The target is a DUF4123 domain-containing protein from Delftia.

Target sequence: MPKLNPPALCLPGALQMARRAVLQKTAATYDGLLYAVVDAAADEHLHDALLAEPPQSGITCLYDGMPAARYARYAPYLLRVHAGSPLFQRWPLEGWQAHWGIFLISRLPAPALKRHLKRFLQARGDGGQRLWLRFYDPRVLPRLLAQFDPAHLGDWFRGHSILACLAPHPEGIWVGMAQRKFLDHVTGLARLDNRQWEVPSQ

Starting minibinder sequence: MHYYIDANGTAVFEDEAERLAAREVARRFPGRPPTFAELARLPPFAVRDEDGREITFFSALTDDGVSLFFLARRARR

Backbone model:
């Protein structure tokens, strides 16, 4: 299949459809709900856009307490993706190369998924210092997961709490998934033909 | 303060990583410290250590602000 050149040569509608379709088809393939984690720090207008999301998006900050209040404009937000979401409608053209965030496929309801994700928001330093990790940055997630040994990767996917995670990439989409048969974990970059999407399969 | 995140997800301080991260931050923000917004939006960046290995640095938020830290691929045994 001929490969379309970078976005400047691709019709916006076709690119939007292709990028939306890979996300929706992947969720269907794994029989899961499509979520996004939006990095409000990625763009000065994202926090306002998050506040404008309809109730069906179920927006919730992954931070709790004082960090949530103090860093609201820079925090990660979990949302349920649906066709009526203005952020999701804009994401394929505006948020892909602007690194707005990542996508997750899960069968968990949002509160349970938030509890799982919170386990990965922090790392501890030798002096007890807490660091808030930015796993939801699409440039970070692939490298972070590649660093983990099999046991820690197992904790990330944890009995299929996360069926697949997807990080937008300028040349396609990076996908990490739990293998059903052995609970092993596969990560990799799925390349995108702007006229045809490759959807990872189990 | 900059930390290495090991294969178990534990933050580990390393003097060499601290020096490389601090040098790169100074290079990107000469003559002044970066603002909180600049740190929060800082994309990952890579440098090469003395052995030629690529070290990628990522930003993180602390209780008092944003700190840079890096991930190094663990050598397989």
């Amino acid at each position: 299949m001929p490969k379309l050149n970078p976005p400047a040569l691709c019709l916006p509608g076709a690119l939007q459809m292709a990028r939306r379709a890979v996300l929706q088809k992947t969720a269907a393939t794994y029989d899961g709900l499509l979520y996004a984690v939006v990095d409000a720090a990625a763009d000065e207008h994202l926090h306002d856009a998050l506040l404008a999301e309809p109730p069906q998006s179920g927006i919730t900050c992954l931070y709790d307490g004082m960090p949530a209040a103090r860093y609201a404009r820079y925090a990660p937000y979990l949302l349920r993706v649906h066709a009526g979401s203005p952020l999701f409608q804009r994401w394929p053209l505006e948020g892909w190369q602007a690194h707005w965030g990542i996508f997750l496929i899960s069968r968990l309801p949002a509160p349970a998924l938030k509890r799982h994700l919170k386990r990965f928001l922090q790392a501890r330093g030798d002096g007890g210092q807490r660091l808030w990790l930015r796993f939801y940055d699409p440039r970070v997630l692939p490298r972070l997961l590649a660093q983990f040994d099999p046991a820690h990767l197992g904790d990330w996917f944890r009995g299929h709490s996360i069926l697949a995670c997807l990080a937008p990439h300028p040349e396609g989409i990076w996908v990490g998934m739990a293998q059903r048969k052995f609970l092993d974990h596969v990560t990799g970059l799925a390349r995108l033909d702007n006229r045809q999407w490759e959807v990872p399969s189990q | 303060m900059h930390y290495y995140i090991d294969a178990n997800g534990t933050a580990v301080f390393e003097d060499e990583a601290e020096r490389l991260a601090a040098r790169e931050v100074a290079r990107r923000f000469p003559g002044r410290p970066p603002t909180f917004a600049e740190l929060a939006r800082l994309p990952p960046f890579a440098v090469r250590d003395e052995d030629g290995r690529e070290i990628t640095f990522f930003s993180a938020l602390t209780d008092d602000g944003v700190s840079l830290f890096f991930l190094a691929r663990r050598a397989r045994r």

All structures and binding outcomes here are computed predictions, and none has been checked by experiment.

How does the starting design respond to A40Q in helix 2, with T56W and F58R in strand 4?

Result: Predicted binding is reduced, and the starting design stays. Binder F58 lies against target V140 and R143, while binder A40 and T56 only graze the target. An arginine at 58 may lose the nonpolar packing and repel R143, but the variant cannot be placed reliably, and any of its changes could be responsible.

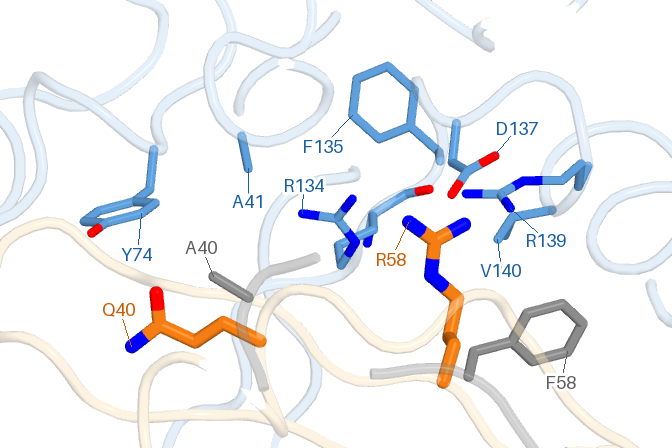
F58R and A40Q, laid onto the earlier pose near target A41, R134 and V140, with old side chains gray, new ones orange and target residues blue. Dashes in these pictures mark polar contacts in a single prediction; a bond that most other predictions lack is treated as absent in the text.

What happens with the single loop change D63E?

Result: Predicted binding is greatly improved, and this becomes the best design so far. Binder D63 hydrogen-bonds to target W132 and, through its backbone, to Y71. E63 instead rests against target M66 and W132, with a backbone hydrogen bond to R70. Glutamate keeps the charge and adds a methylene group, so extra reach probably matters.

Elsewhere, binder R41 gains a salt bridge with target D137 and a hydrogen bond to the backbone of target A98, while the backbone of binder P44 bonds to target R143. Binder Y3 and I5 lose their packing against target G125, L131 and L133.

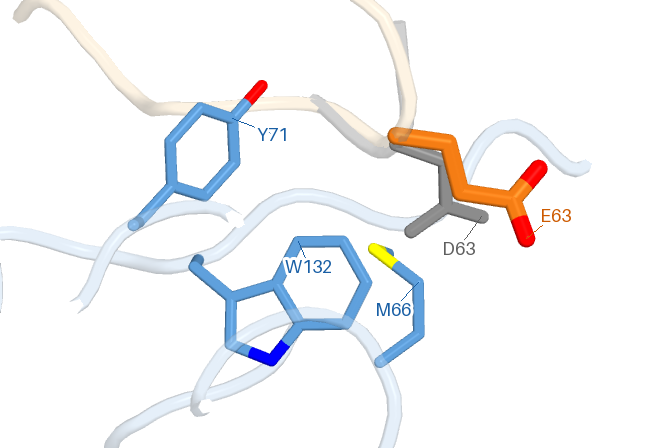
D63E beside target M66, Y71 and W132.

With E63 in place, what follows from F69L in strand 5 and the loop changes F13P and R74P?

Result: Predicted binding is greatly reduced. Binder F69 covers target L131 and L133, whereas binder F13 and R74 have no lasting target contact. Leucine offers less surface, and prolines constrain the backbone, but with no dependable model of the variant, neither explanation is established.

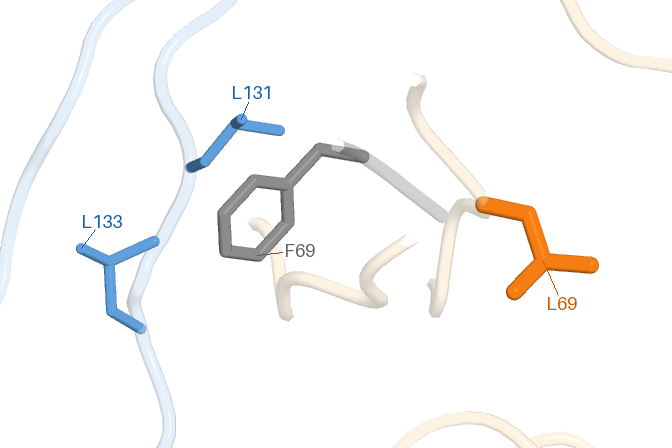
F69L, laid onto the earlier pose beside target L131 and L133.

What does Y4I alone do in strand 1?

Result: It greatly reduces predicted binding. Binder Y4 leans on target Q129, and with isoleucine no convincing bound arrangement emerges. The broad aromatic ring may support this contact, or the binder's own fold, in a way that a shorter, branched side chain cannot.

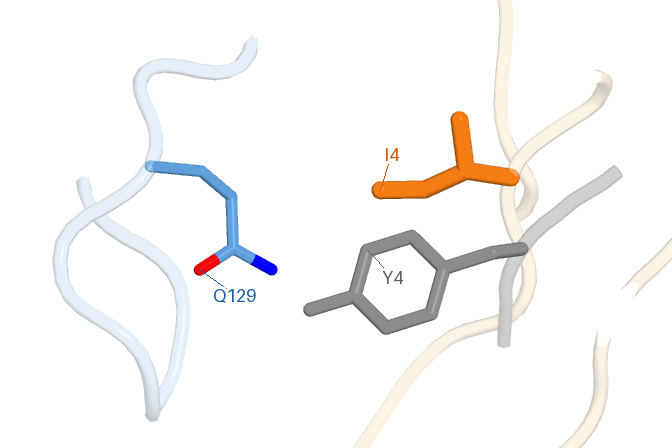
Y4I next to target Q129.

How does a variant fare with S67G in strand 5 and E63A and R76G in loops?

Result: Predicted binding is sharply reduced, and the binder's placement becomes uncertain. Alanine removes most of the binder side chain that meets target M66 and W132, and glycine cannot replace the salt bridge from binder R76 to target D126. Binder S67 only brushes target Q129 and L131, though glycine could loosen its strand. These effects cannot be separated.

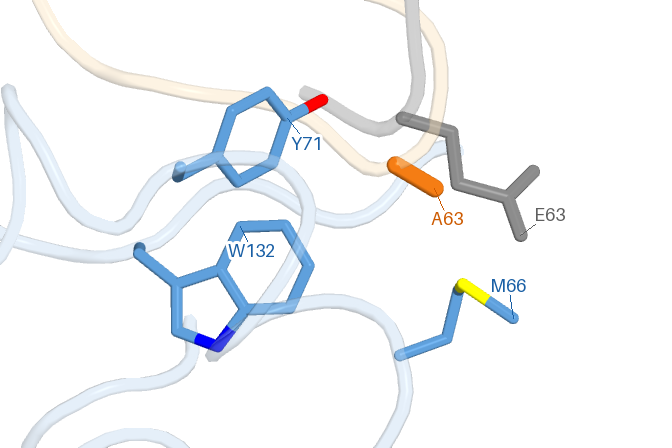
E63A with target M66, Y71 and W132.

What is the effect of P43V in a loop, F45L in strand 3 and L61Y in strand 4?

Result: Together they greatly reduce predicted binding, leaving no trustworthy pose. Binder L61 sits against target Y63 and Y71 and pairs its backbone with that of target W132. A bulkier tyrosine might disturb that pairing. Binder P43 contacts target R139 and binder F45 lightly touches target R143, so those changes may contribute too.

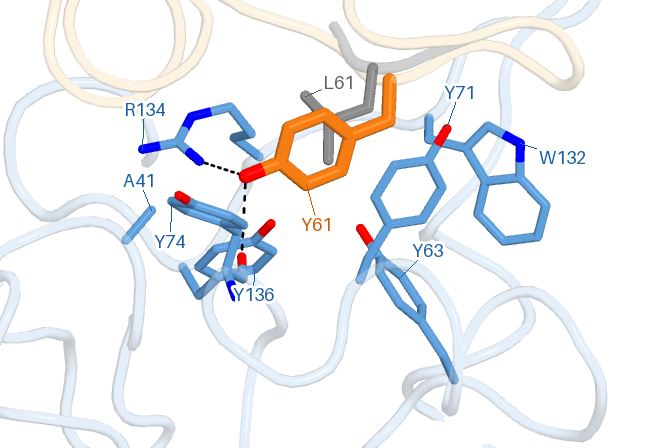
L61Y among target Y63, Y71, Y74 and W132.

What comes of the loop changes M1P, P44L and T62S?

Result: Predicted binding is much reduced, and the new contacts cannot be assigned. Binder P44 nestles against target R139, V140 and R143. Binder T62 touches target Q129 and makes a backbone hydrogen bond to target Y71, while binder M1 hardly reaches the target. Losing the compact, rigid proline at 44 is one plausible cause.

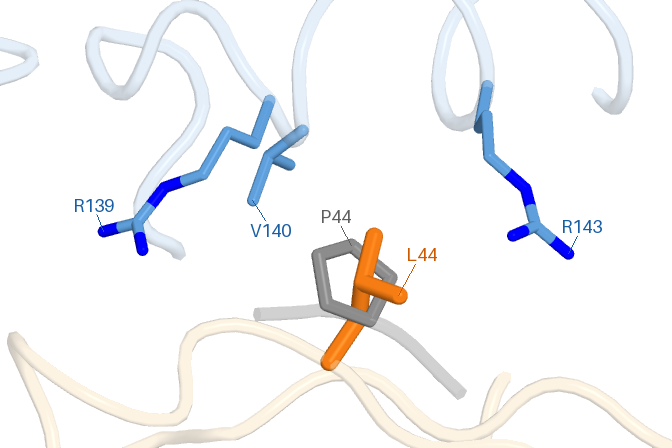
P44L near target R139, V140 and R143.

How about P44Y and T62L in loops, combined with A60T in strand 4?

Result: This variant also has greatly reduced predicted binding and no reliable placement. It enlarges binder P44 and T62 and puts a polar, branched group at binder A60, which rests on target L131. Both variants that replace P44 also replace T62, so the importance of either residue alone is unresolved.

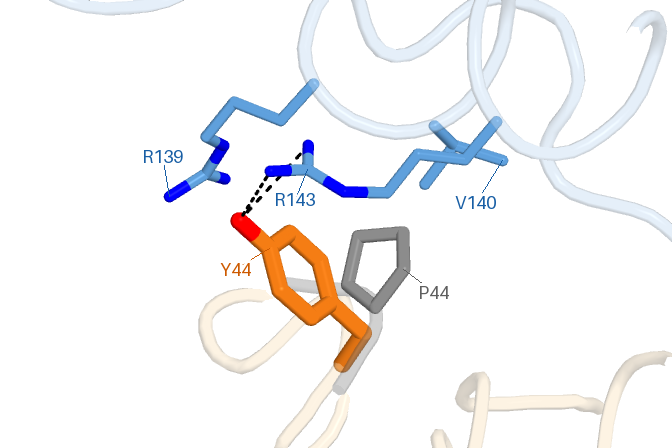
P44Y near target R139, V140 and R143.

Where do A40H in helix 2, A46Q in strand 3 and F69R in strand 5 leave the design?

Result: Predicted binding is strongly reduced. In the best design so far, binder A40 makes a backbone hydrogen bond to target R134, and binder A46 skims target R143. Histidine may crowd the first site, and F69R would bring a charge to the nonpolar target residues L131 and L133. Both are inferences, since the variant's pose is uncertain.

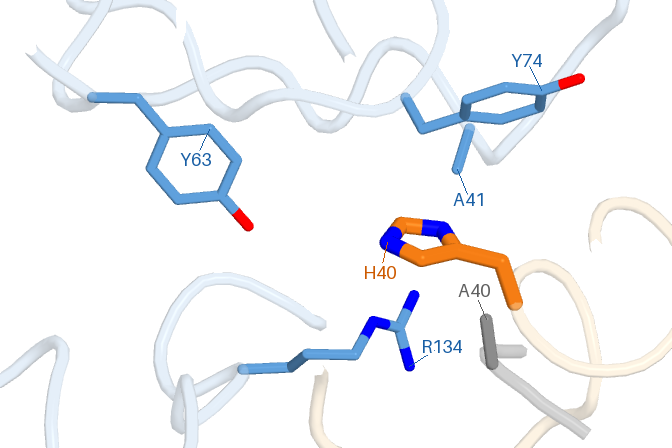
A40H with target A41, Y63, Y74 and R134.

What happens when L71F in strand 5 accompanies the loop changes H2L and E14S?

Result: The combination greatly reduces predicted binding and yields no dependable complex. Binder L71 lies against target Q147, where a rigid phenyl ring may fit poorly. Binder H2 only grazes target G125 and D126, and binder E14 has no steady target partner, so contacts say little about their roles.

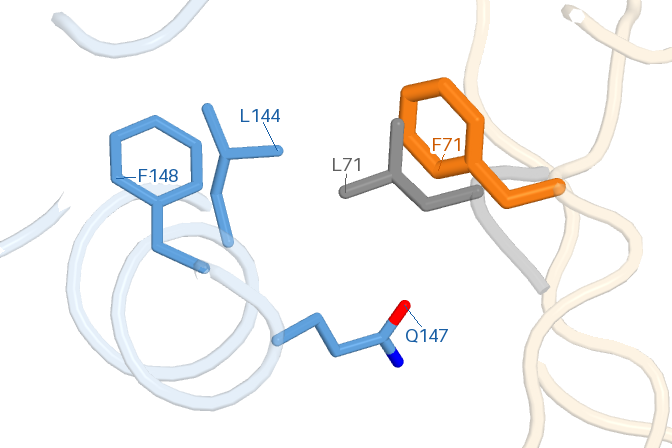
L71F, laid onto the earlier pose beside target L144, Q147 and F148.

How does the binder take H2F in a loop, A46V in strand 3 and A60V in strand 4?

Result: Predicted binding is again greatly reduced, with no clear bound arrangement. Binder H2 and A46 are marginal to the interface, while binder A60 meets target L131. Valine, like the earlier threonine, branches close to the backbone. This suggests limited room at 60, although neither change is tested alone.

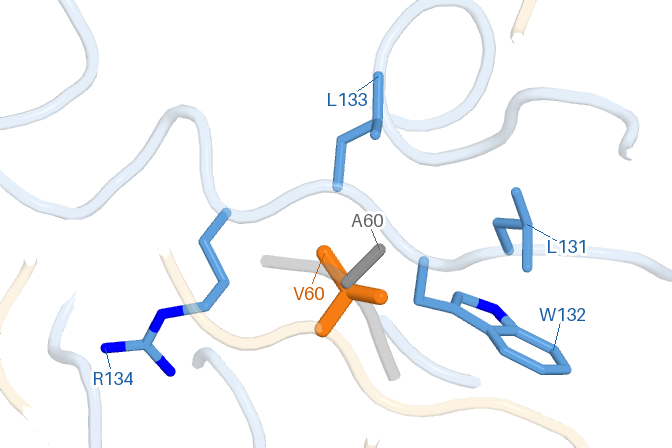
A60V alongside target L131, W132, L133 and R134.

What does the loop change R74P do by itself?

Result: Predicted binding is essentially unchanged, and the D63E variant remains the best design so far. Neither arginine nor proline at binder position 74 keeps a target contact. The earlier loss with F13P, F69L and R74P therefore probably stems from the other changes or from their combination.

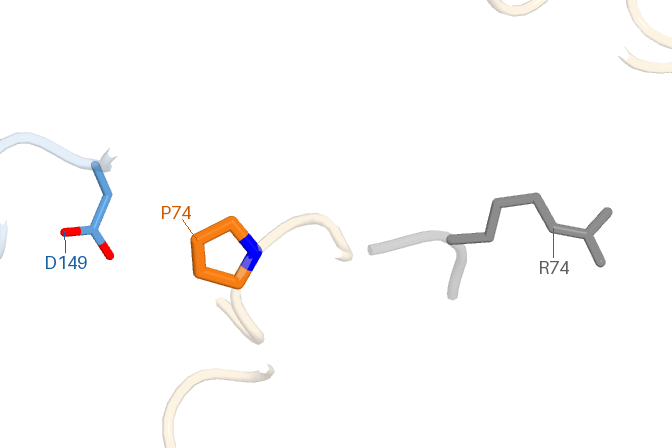
R74P near target D149, with the old binder laid onto the new pose.

What follows from the loop changes A7E and A72R, together with F69L in strand 5?

Result: Predicted binding is improved, and all three changes join E63 in the best design so far. Neither alanine has a steady target contact. In the shifted pose, binder E7 lies against target F148 and D149 and forms a backbone-to-backbone hydrogen bond with D149, while the backbone of binder R72 bonds to target Q147. Binder L69 keeps the contact with target L131 but gives up L133.

Binder Y3 returns to target G125 and L131 and hydrogen-bonds to Q129. Binder A40 loses its bond to target R134, and binder R41 loses a salt bridge with target D39 and packing against A42. No single change can take the credit. Still, L69 is tolerated here, which makes F13P the likelier cause of the earlier loss.

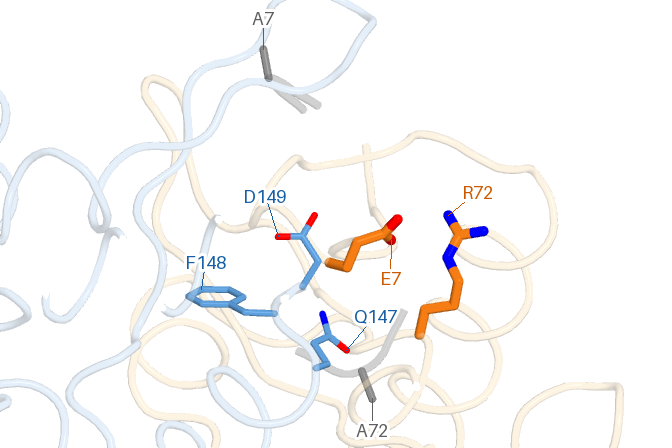
A7E and A72R near target Q147, F148 and D149, with the old binder laid onto the new pose.

From this design, what do I5V in strand 1, G9K in strand 2 and R41H in helix 2 bring?

Result: Predicted binding is greatly reduced, and the variant cannot be positioned with confidence. Binder R41 hydrogen-bonds to the backbone of target A40 and A41 and lies along target E44 and Y74, a span that histidine probably cannot match. Valine shortens binder I5, which contacts target L133. Lysine may also be too large for the spot where binder G9 approaches target L133 and F148.

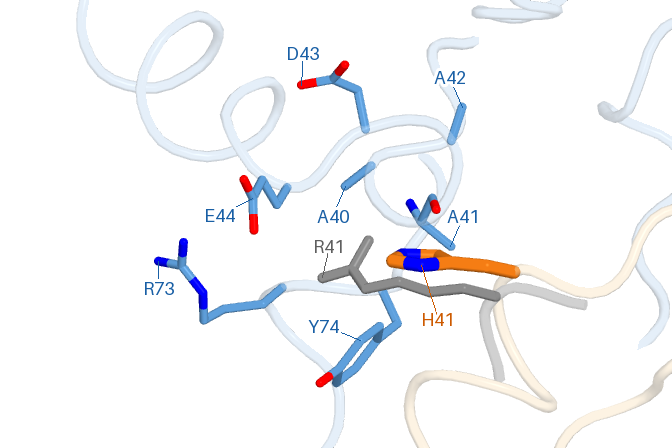
R41H beside target A40, A41, E44 and Y74.

How do the loop changes E7L, F13L and R76M compare with the best design so far?

Result: They reduce predicted binding and are not kept. At binder position 7, the contacts with target F148 and D149 give way to packing against Q147 and a backbone hydrogen bond to H152. Binder I5 loses target L133, and binder N8 loses its backbone bond to target H152. Binder L13 preserves the backbone bond to target D126, and position 76 has no steady contact in either design. The rearrangement around position 7 is thus the likeliest cause, though it is not isolated.

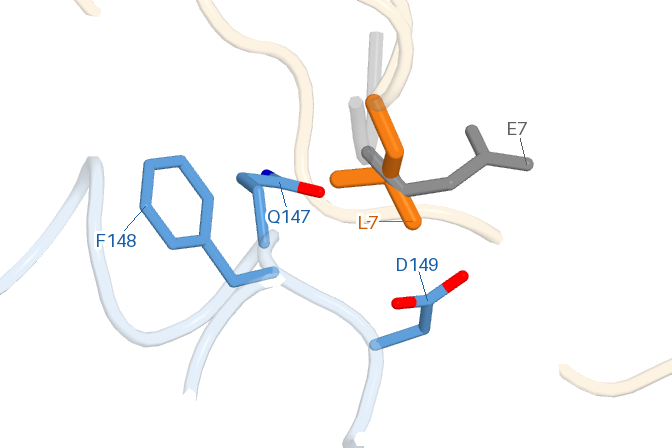
E7L with target Q147, F148 and D149.

The best design overall carries A7E, D63E, F69L and A72R. Its predicted binding is greatly improved over the start, and its interface is modelled with confidence.

Final sequence: MHYYIDENGTAVFEDEAERLAAREVARRFPGRPPTFAELARLPPFAVRDEDGREITFFSALTEDGVSLLFLRRRARR

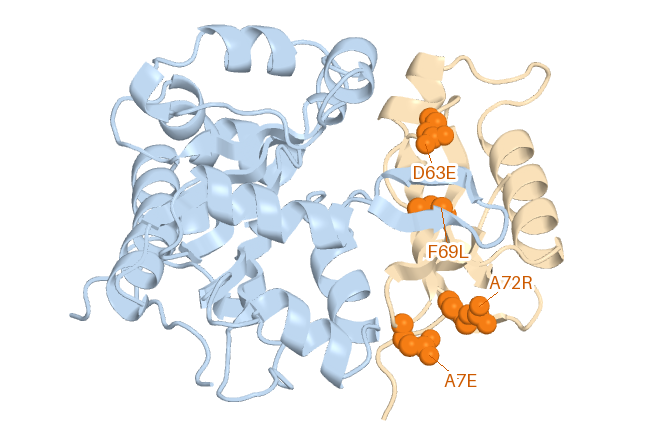
The final complex, with the target pale blue, the binder pale orange and side chains that differ from the start as orange spheres.

The predictions most clearly favor glutamate at binder position 63, which in the final model lies against target W132 and forms a salt bridge with R130. Nearby, binder L61 combines backbone pairing with packing against target Y63 and Y71. Nonpolar side chains appear to suit binder positions 5, 58, 69 and 71, facing target L133, V140, L131 and L144 respectively, and tyrosine is preferred to isoleucine at binder position 4. Binder E7, L69 and R72 are favored as a set, with backbone hydrogen bonds from E7 and R72 to target D149 and Q147.

On the less certain evidence of combined changes, the predictions also favor keeping the binder's long R41, compact P44 and small A40 and A60. They argue against positive charge at 58 or 69, aromatic rings in place of L61 or L71, and trimming E63 to alanine.